A proline in a surface loop of the target, bacterial fasciclin, lay against two aromatic side chains of the starting nanobody. A structure prediction model supplied every structure and every effect on binding described here, and nothing was measured.

Target sequence: MGDSIVDIAVADGRFTTLVAAVQAAGLAETLAGEGSFTVFAPTDDAFAALPEGTVEGLLNDIPALTDILLYHVVDGAVPAETVVTLDSATTLQGSDVTIEVRDGNVFLNGDVQVIITDIQASNGIIHVIDGVLLPQ

Starting nanobody: DVQLVESGGGLVQPGGSLRLSCAASGDISSFHYIGWYRQAPGKQRELVATIFRSGLIIYADSVKGRFTISRDNAKNTVYLQMNSLRPEDTAVYYCNAGKKTERHRYESYWGQGTLVTVSS

A model of the two together, with the target as the first chain:
Amino acid sequence: MGDSIVDIAVADGRFTTLVAAVQAAGLAETLAGEGSFTVFAPTDDAFAALPEGTVEGLLNDIPALTDILLYHVVDGAVPAETVVTLDSATTLQGSDVTIEVRDGNVFLNGDVQVIITDIQASNGIIHVIDGVLLPQ
Amino acid sequence: DVQLVESGGGLVQPGGSLRLSCAASGDISSFHYIGWYRQAPGKQRELVATIFRSGLIIYADSVKGRFTISRDNAKNTVYLQMNSLRPEDTAVYYCNAGKKTERHRYESYWGQGTLVTVSS
């Protein structure tokens, strides 16, 4: 029994779409690799806000799916107290996510809110978000 | 008030091509996504193609390689180039767009549809 990022996402039950996407893209082994990660994890509700058919289309386009999933991952464990000091973070996809703090709340790319912070995992940190991040 | 107007539908033989247009009354770049759905008689509406503000494009598996979505921000228009048309592509094609609201939800807008009939 472990408490890795993936284990926590599975046990929570609100991340079933994220877990399925990670498995389909073959990223579970990458996220279990050396080092430590920060994952901005969209809930199932966040995925449901995408236009109907989008998730299905991504599951049939693994390169695009992989690109999007890696855009949710930052190398290194970045706690919320550090996140709030940054204007951006570079993701494993290679592009930046912009970071803005308004009234004590963290917003990514101007509109996606971090709703739960600092979920500790054996291989990093999970921050829960209310929308799916798309590379800019 | 947002209005989406589709055009370019019609009758075409199998193997033929059509180009659909969706003209928006507002600034097309303000939408987080814009694209096409279709509905055949007696069937559920299904995604055809969507282009996101980021440039991400999603196609339904059934149209990959045959259809191409594009947008022209200067003309406030989204296009769907449909090649190698098949009888099963017969449907009413709807333009669909979404804007993010203050409550982190999308407000969705739909056109009235344009009929595409693929028949010999």
């Amino acid at each position: 029994m472990g408490d890795s990022i993936v284990d926590i996402a599975v046990a929570d039950g609100r991340f079933t779409t994220l877990v399925a996407a990670v498995q389909a893209a073959g990223l579970a082994e990458t996220l279990a690799g050396e080092g430590s990660f920060t994952v901005f994890a969209p809930t199932d509700d966040a995925f449901a806000a995408l236009p109907e058919g989008t998730v299905e289309g991504l599951l049939n386009d693994i390169p695009a799916l992989t690109d999007i999933l890696l855009y949710h991952v930052v190398d290194g464990a970045v706690p919320a107290e550090t996140v709030v000091t940054l204007d951006s973070a570079t993701t494993l996809q290679g592009s930046d996510v912009t970071i803005e703090v308004r009234d004590g709340n963290v917003f990514l790319n101007g509109d996606v809110q971090v709703i739960i912070t600092d979920i500790q995992a054996s291989n990093g940190i999970i921050h829960v978000i209310d929308g799916v991040l798309l590379p800019q | 008030d947002v209005q989406l107007v589709e055009s370019g539908g019609g009758l075409v033989q199998p193997g033929g091509s059509l180009r659909l247009s969706c003209a928006a009354s507002g600034d097309i770049s303000s939408f987080h996504y814009i694209g096409w759905y279709r509905q055949a008689p007696g069937k559920q509406r299904e995604l055809v193609a969507t282009i996101f503000r980021s440039g991400l494009i999603i196609y339904a598996d059934s149209v990959k390689g045959r259809f191409t979505i594009s947008r022209d921000n200067a003309k406030n228009t989204v296009y769907l180039q449909m090649n190698s048309l098949r009888p099963e592509d017969t449907a009413v094609y709807y333009c669909n767009a979404g804007k993010k609201t203050e409550r982190h939800r999308y407000e969705s807008y739909w056109g009235q549809g344009t009929l595409v009939t693929v028949s010999s």

Numbering is sequential along each chain and follows no antibody scheme. Binder Y33 and F52 touched that proline, P51. The binder's framework met target E52 and G53, its CDR2 covered L58, I68 and L134, and its CDR3 reached A49, D111 and D130.

## Variant 1: I58V/Y106R

Binder I58 in CDR2 rested against target T54, G57 and L58, while Y106 in CDR3 touched target A49. Introduced into the binder, I58V/Y106R improved the predicted affinity, and both mutations were carried forward.

Valine kept the same partners. Arginine added hydrogen bonds to the target backbone at A49 and L50, and binder K100 gained one to the backbone of target D111. These bonds may explain the gain, though neither mutation was tested alone.

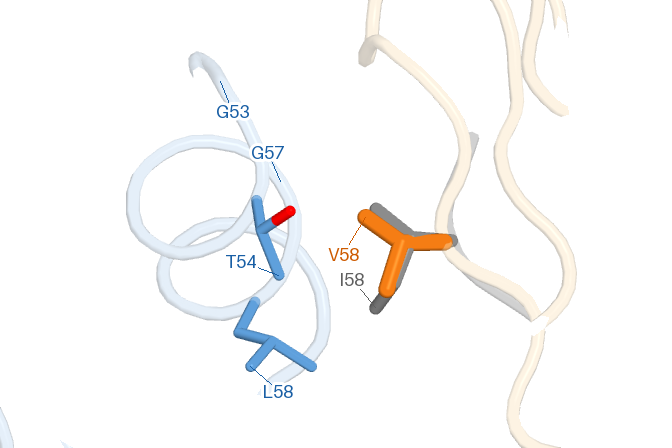
I58V, with the old side chain in gray, the new one in orange, and target G53, T54, G57 and L58 in blue. In every panel, a dashed line is a polar contact in that particular model; the discussion ignores those that don't recur across predictions.

## Variant 2: K100H/R106Y

Binder K100 bonded to the backbone of target D111 and formed a salt bridge with D130; binder R106 held the backbone of target A49 and L50. With K100H/R106Y, the binder was predicted to bind far less readily.

No reliable pose emerged. Losing two positive side chains probably suited this acidic target poorly.

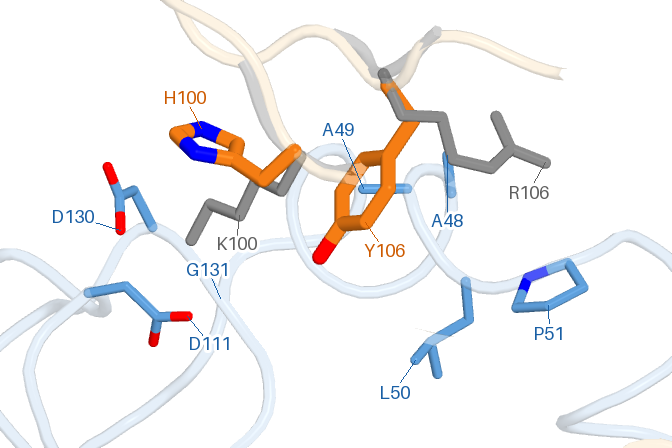
K100H/R106Y overlaid on the earlier pose, near target A49, L50, D111 and D130.

## Variant 3: S54T

Binder S54 in CDR2 only grazed target L134 and P135. Computationally, the binder carrying S54T bound favorably compared with the best design so far, and the mutation was kept.

Threonine settled against target L134. Its extra methyl group likely supplied a nonpolar contact while adding little bulk.

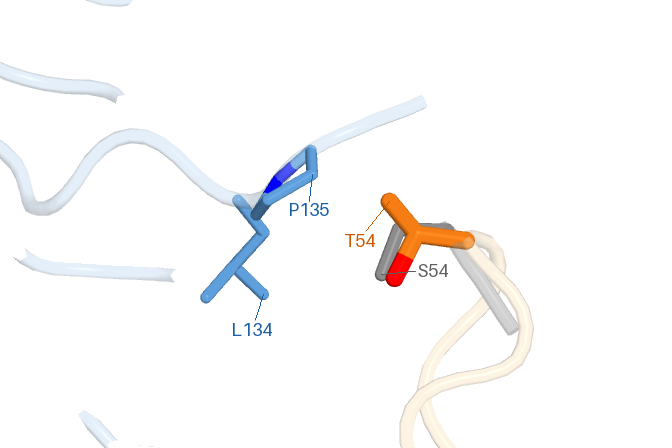
S54T beside target L134 and P135.

## Variant 4: T101I

Binder T101 in CDR3 had no lasting contact with the target. T101I left the predicted affinity about the same and was not adopted.

Isoleucine found no partner either, which probably explains why its greater hydrophobicity mattered little.

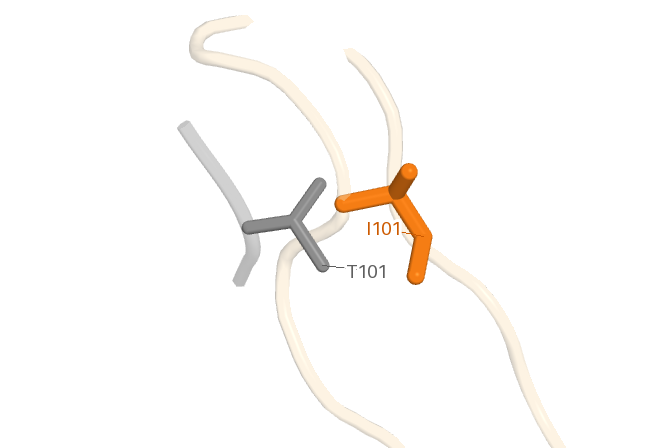
T101I, with no target residue near enough to draw.

## Variant 5: F31L/Y33L/V58I/K100R

In CDR1, binder F31 had no regular partner and Y33 touched target P51. Binder V58 met target T54, G57 and L58, and K100 engaged target D111 and D130. Carrying F31L/Y33L/V58I/K100R, the modelled binder bound far less readily.

It could not be placed with confidence, and the loss could not be assigned among four simultaneous mutations.

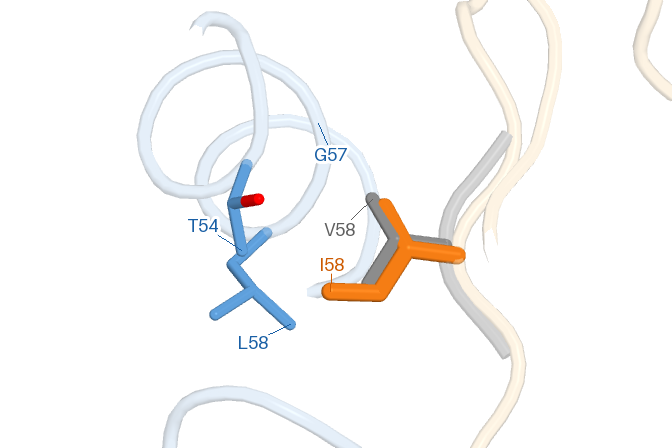
V58I overlaid on the earlier pose, with target T54, G57 and L58.

## Variant 6: H32F

Binder H32 in CDR1 formed a hydrogen bond with target D111. Computationally, the H32F binder bound comparably to the best design so far, and histidine stayed.

Phenylalanine lay against target L50 and L134 instead. The new nonpolar contacts may have roughly repaid the lost bond.

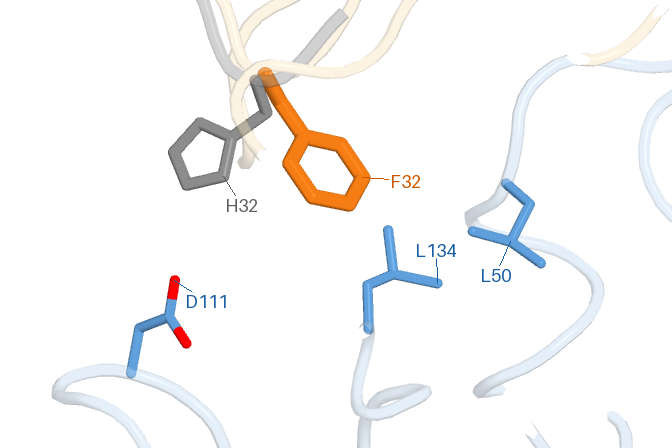
H32F among target L50, D111 and L134.

## Variant 7: Y33F/K100I/R103Y/R106K

Binder Y33 touched target P51, K100 held target D111 and D130, R103 had no steady partner, and R106 leaned on target A49. Introduced together, Y33F/K100I/R103Y/R106K compromised the predicted affinity.

F33 kept the proline contact, Y103 remained unengaged, and K106 touched target A49 and bonded to the L50 backbone. I100 lost both aspartates, a plausible cause, since a hydrocarbon side chain offers neither charge nor hydrogen bonds.

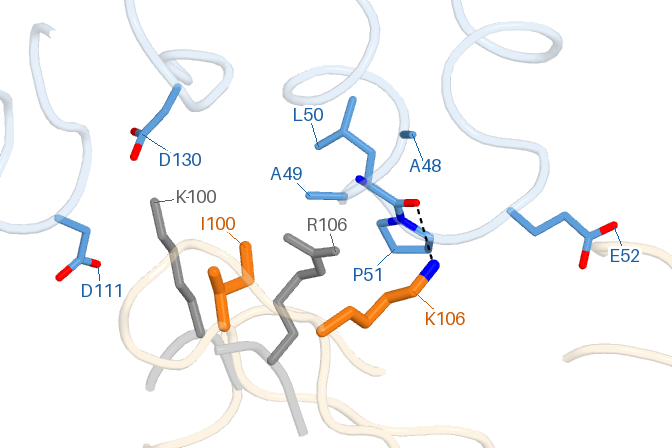
R106K and K100I near target A49, L50, D111 and D130.

## Variant 8: Y33N/V58I

Binder Y33 sat on target P51, and V58 on target T54, G57 and L58. With Y33N/V58I, the binder was expected to bind less readily.

N33 still touched the proline, now joined by binder R106, but I58 lost target T54. Binder H32 also lost its bond to target D111, and F52 its contact with target L50. Either mutation might have shifted the fit.

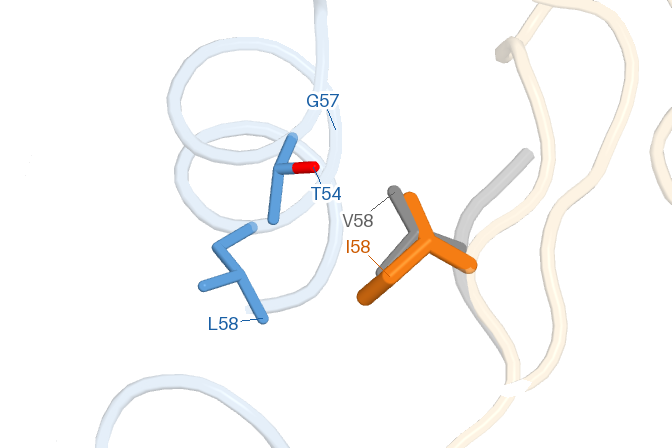
V58I beside target T54, G57 and L58.

## Variant 9: Y33L

This mutation changed only the binder tyrosine lying against target P51. Computationally, the Y33L binder bound very unfavorably compared with the best design so far.

No dependable pose remained. A branched, wholly nonpolar side chain may fit poorly here, and this mutation could have been enough to undo variant 5.

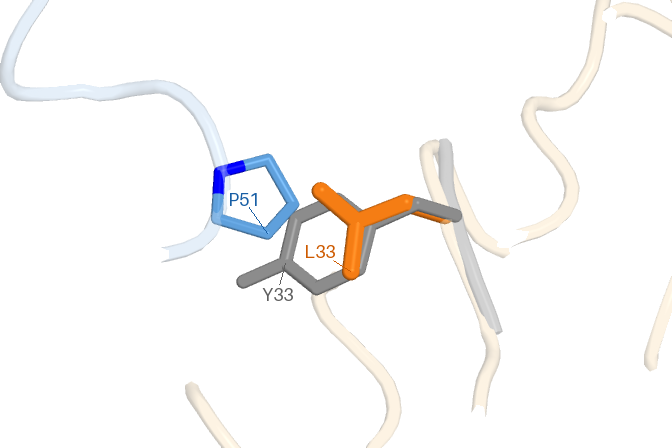
Y33L overlaid on the earlier pose, beside target P51.

## Variant 10: Y33E/R106Y

Binder Y33 and R106 contacted target P51 and A49, respectively. Y33E/R106Y severely compromised the predicted affinity.

The complex was too uncertain to yield contacts. Adding a negative charge while removing a positive one may have been costly near acidic residues such as target E52.

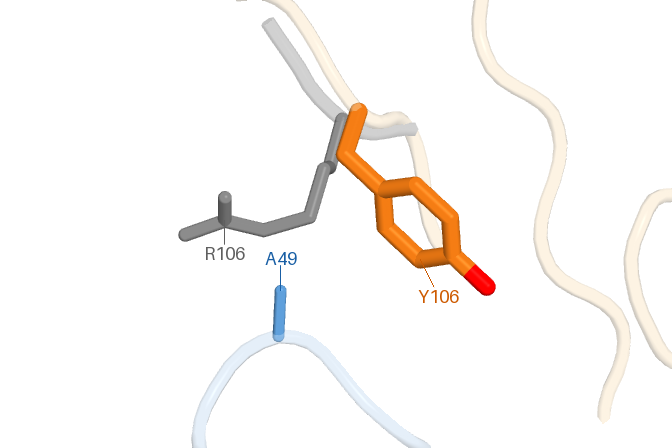
R106Y overlaid on the earlier pose, beside target A49.

## Variant 11: V58A/Y59T

Binder V58 covered target T54, G57 and L58, while its neighbor Y59 brushed G57. Bearing V58A/Y59T, the binder was predicted to bind much less readily.

Its placement was unreliable. Both side chains shrank, perhaps leaving too little surface against the target helix.

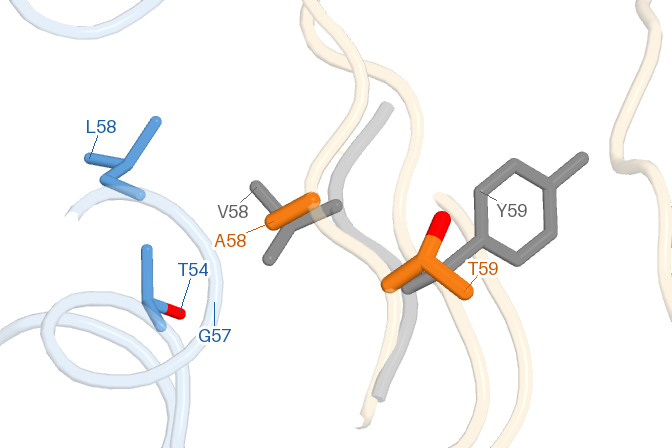
V58A/Y59T with target T54, G57 and L58.

## Variant 12: T54M

Binder T54 rested on target L134. Computationally, the T54M binder bound far less favorably than the best design so far.

Methionine still touched that leucine, and binder R106 regained a bond to the backbone of target L50. The contacts did not explain the loss, although a long side chain may be harder to accommodate here.

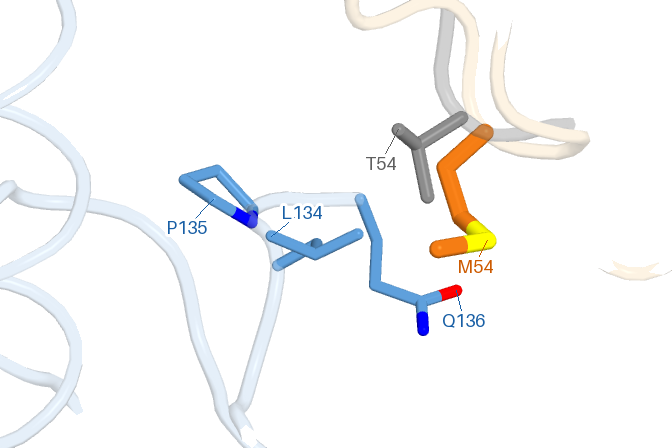
Binder T54M near target L134, P135 and Q136.

## Variant 13: F52T/R53Y/L56Y/Y59H

Binder F52 spanned target L50, P51, T54 and L134, and L56 met target I68 and L134. Binder R53 and Y59 skimmed target D111 and G57, respectively. Introduced into CDR2, F52T/R53Y/L56Y/Y59H sharply reduced the predicted affinity.

No trustworthy pose resulted. Disrupted hydrophobic packing at binder positions 52 and 56 was a likely but unisolated cause.

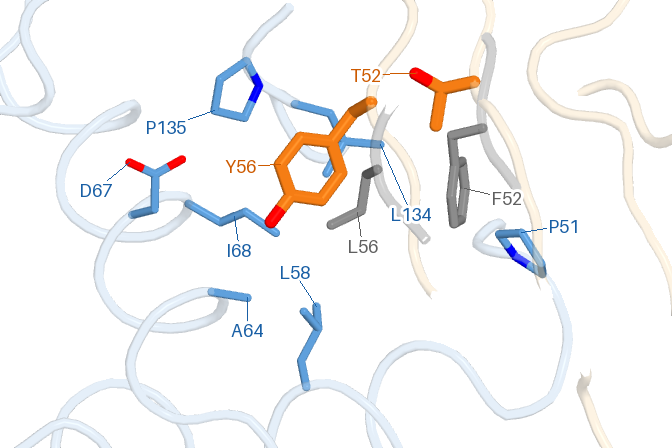
L56Y and F52T near target P51, L58, I68 and L134.

## Variant 14: Y33N/T101I/E102S/R106K

Binder Y33 touched target P51 and R106 touched target A49, while binder T101 and E102 lacked steady partners. With Y33N/T101I/E102S/R106K, the binder was predicted to bind more readily, and all four mutations were carried forward.

N33 retained the proline contact, K106 bonded to the backbone of target A49, and I101 and S102 stayed free. Binder R103 now reached target F107 and the D111 backbone, while K100 traded its backbone bond for a salt bridge with target D111. Binder H32 lost its bond to that aspartate, and F52 lost target L50.

CDR3 may have rearranged, helped by shedding a negative charge. Y33N, T101I and R106K had each appeared before without a gain, suggesting that the combination or E102S mattered.

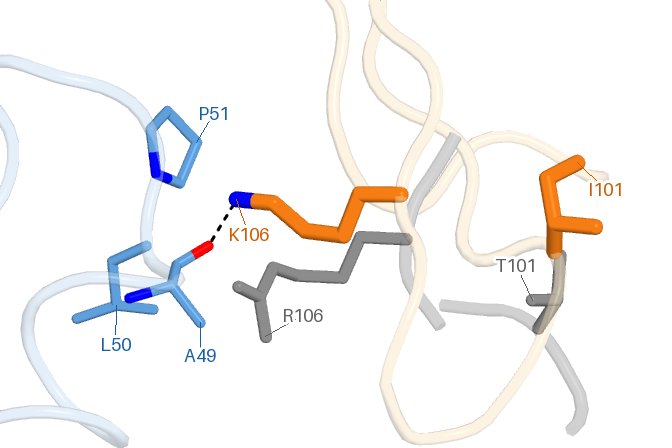
R106K and T101I, with target A49, L50 and P51.

## Variant 15: V58F

Binder V58 still nestled against target T54, G57 and L58. Computationally, the V58F binder bound very unfavorably compared with the best design so far.

Its position on the target became uncertain. A phenyl ring was probably too bulky for a helix surface that had accommodated valine and isoleucine.

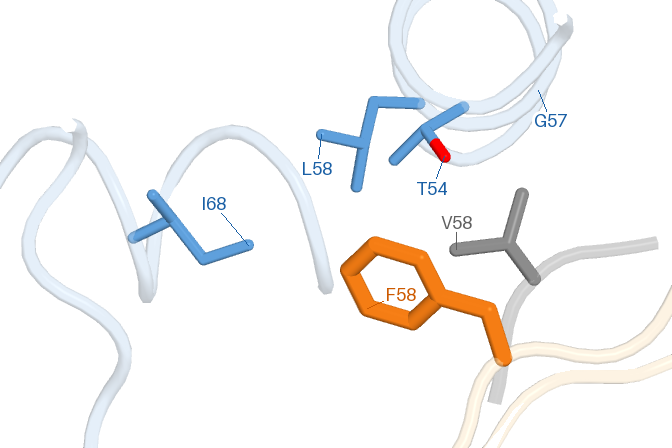
V58F near target T54, G57, L58 and I68.

## Variant 16: N33E/T50I/L56N/V58Q

Binder N33 touched target P51, T50 had no stable contact, L56 met target I68 and L134, and V58 met target T54, G57 and L58. N33E/T50I/L56N/V58Q greatly compromised the predicted affinity.

No clear pose was found. Polar amides facing nonpolar target residues could have been responsible, as could the added negative charge.

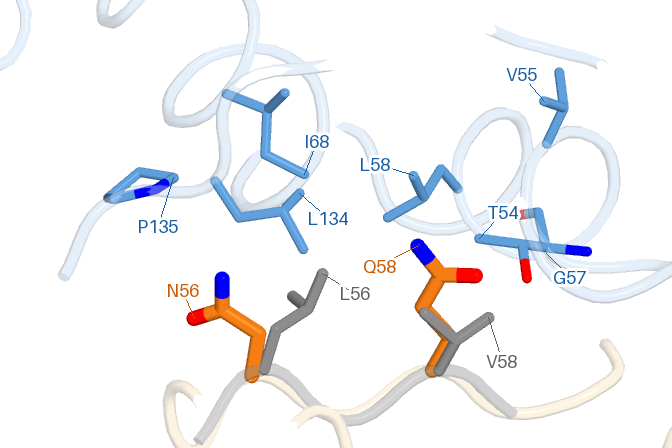
L56N and V58Q overlaid on the earlier pose, near target T54, L58, I68 and L134.

## Variant 17: F52T/L56F/Y59K/K100M

Binder F52 contacted target P51, T54 and L134, and L56 touched target I68 and L134. Binder Y59 grazed target G57, while K100 paired with target D111. Carrying F52T/L56F/Y59K/K100M, the modelled binder bound far less readily.

The contacts could not be reliably read. Removing the ring at 52 and the charge at 100 may have weakened two areas at once.

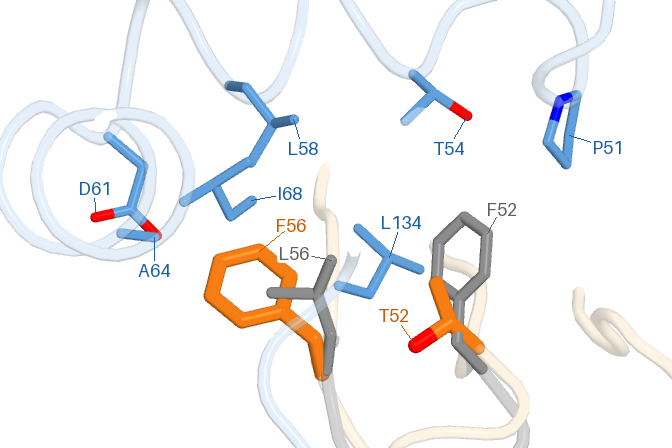
F52T and L56F overlaid on the earlier pose, near target P51, T54, I68 and L134.

## Variant 18: F52V/T54Y/V58R/H104M

Binder F52 lay on target P51, T54 and L134, and the binder's own T54 shared that leucine. Binder V58 met target T54, G57 and L58, while H104 had no lasting partner. Computationally, the F52V/T54Y/V58R/H104M binder compared very unfavorably with the best design so far.

No convincing pose appeared. Shrinking position 52 while enlarging 54 and 58 probably spoiled the shape of the CDR2 surface.

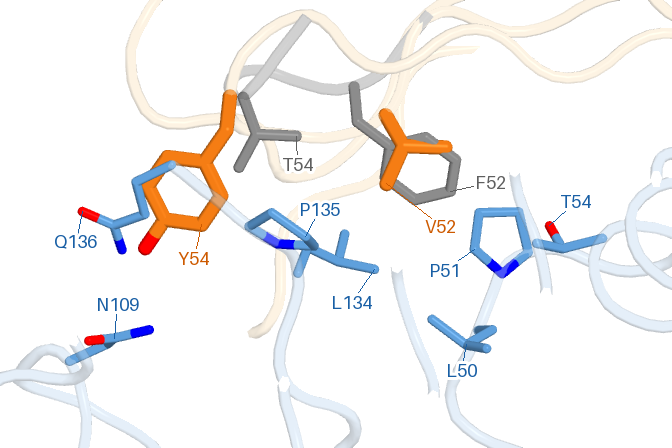
Binder T54Y and F52V overlaid on the earlier pose, near target P51, T54, L134 and P135.

## The resulting design

Variant 14 was the best overall. It differed from the start by Y33N/S54T/I58V/T101I/E102S/Y106K and was predicted to bind far better, with a confidently modelled interface.

Final sequence: DVQLVESGGGLVQPGGSLRLSCAASGDISSFHNIGWYRQAPGKQRELVATIFRTGLIVYADSVKGRFTISRDNAKNTVYLQMNSLRPEDTAVYYCNAGKKISRHRKESYWGQGTLVTVSS

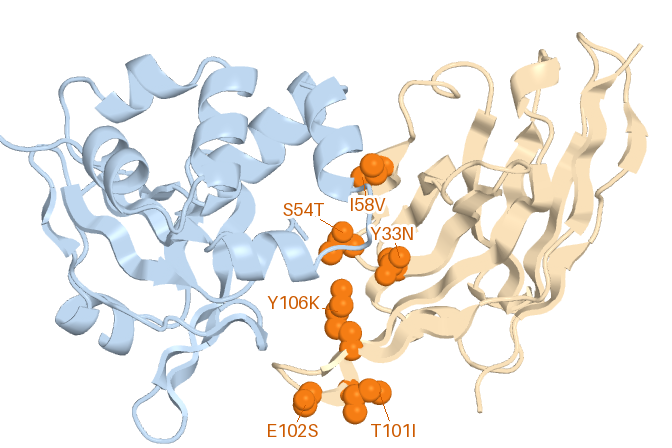
The whole final complex, with the target in pale blue, the binder in pale orange and the mutated side chains as orange spheres.

## What the target wanted

The predictions favored a closely fitted, largely nonpolar CDR2. Aromatic F52 bridged target P51 and L134, small T54 touched target L134, aliphatic L56 covered target I68, and compact V58 sat on the target helix around G57. Beside target P51, binder position 33 accepted tyrosine or, in the right company, asparagine. Framework Y37 and K64, never varied, bonded to the target backbone at E52 and N60.

In CDR3, the predictions favored positive hydrogen-bond donors. K100 paired with target D111, R103 formed a salt bridge with target D130 and bonded to Q113 and the D111 backbone, and K106 held the backbone of target A49.

The clearest things to avoid were leucine at binder position 33, methionine at 54 and phenylalanine at 58, each of which alone caused a large predicted loss. Combined mutations also argued, less directly, against shrinking F52, replacing L56, putting an acid at 33 or removing the charge at 100.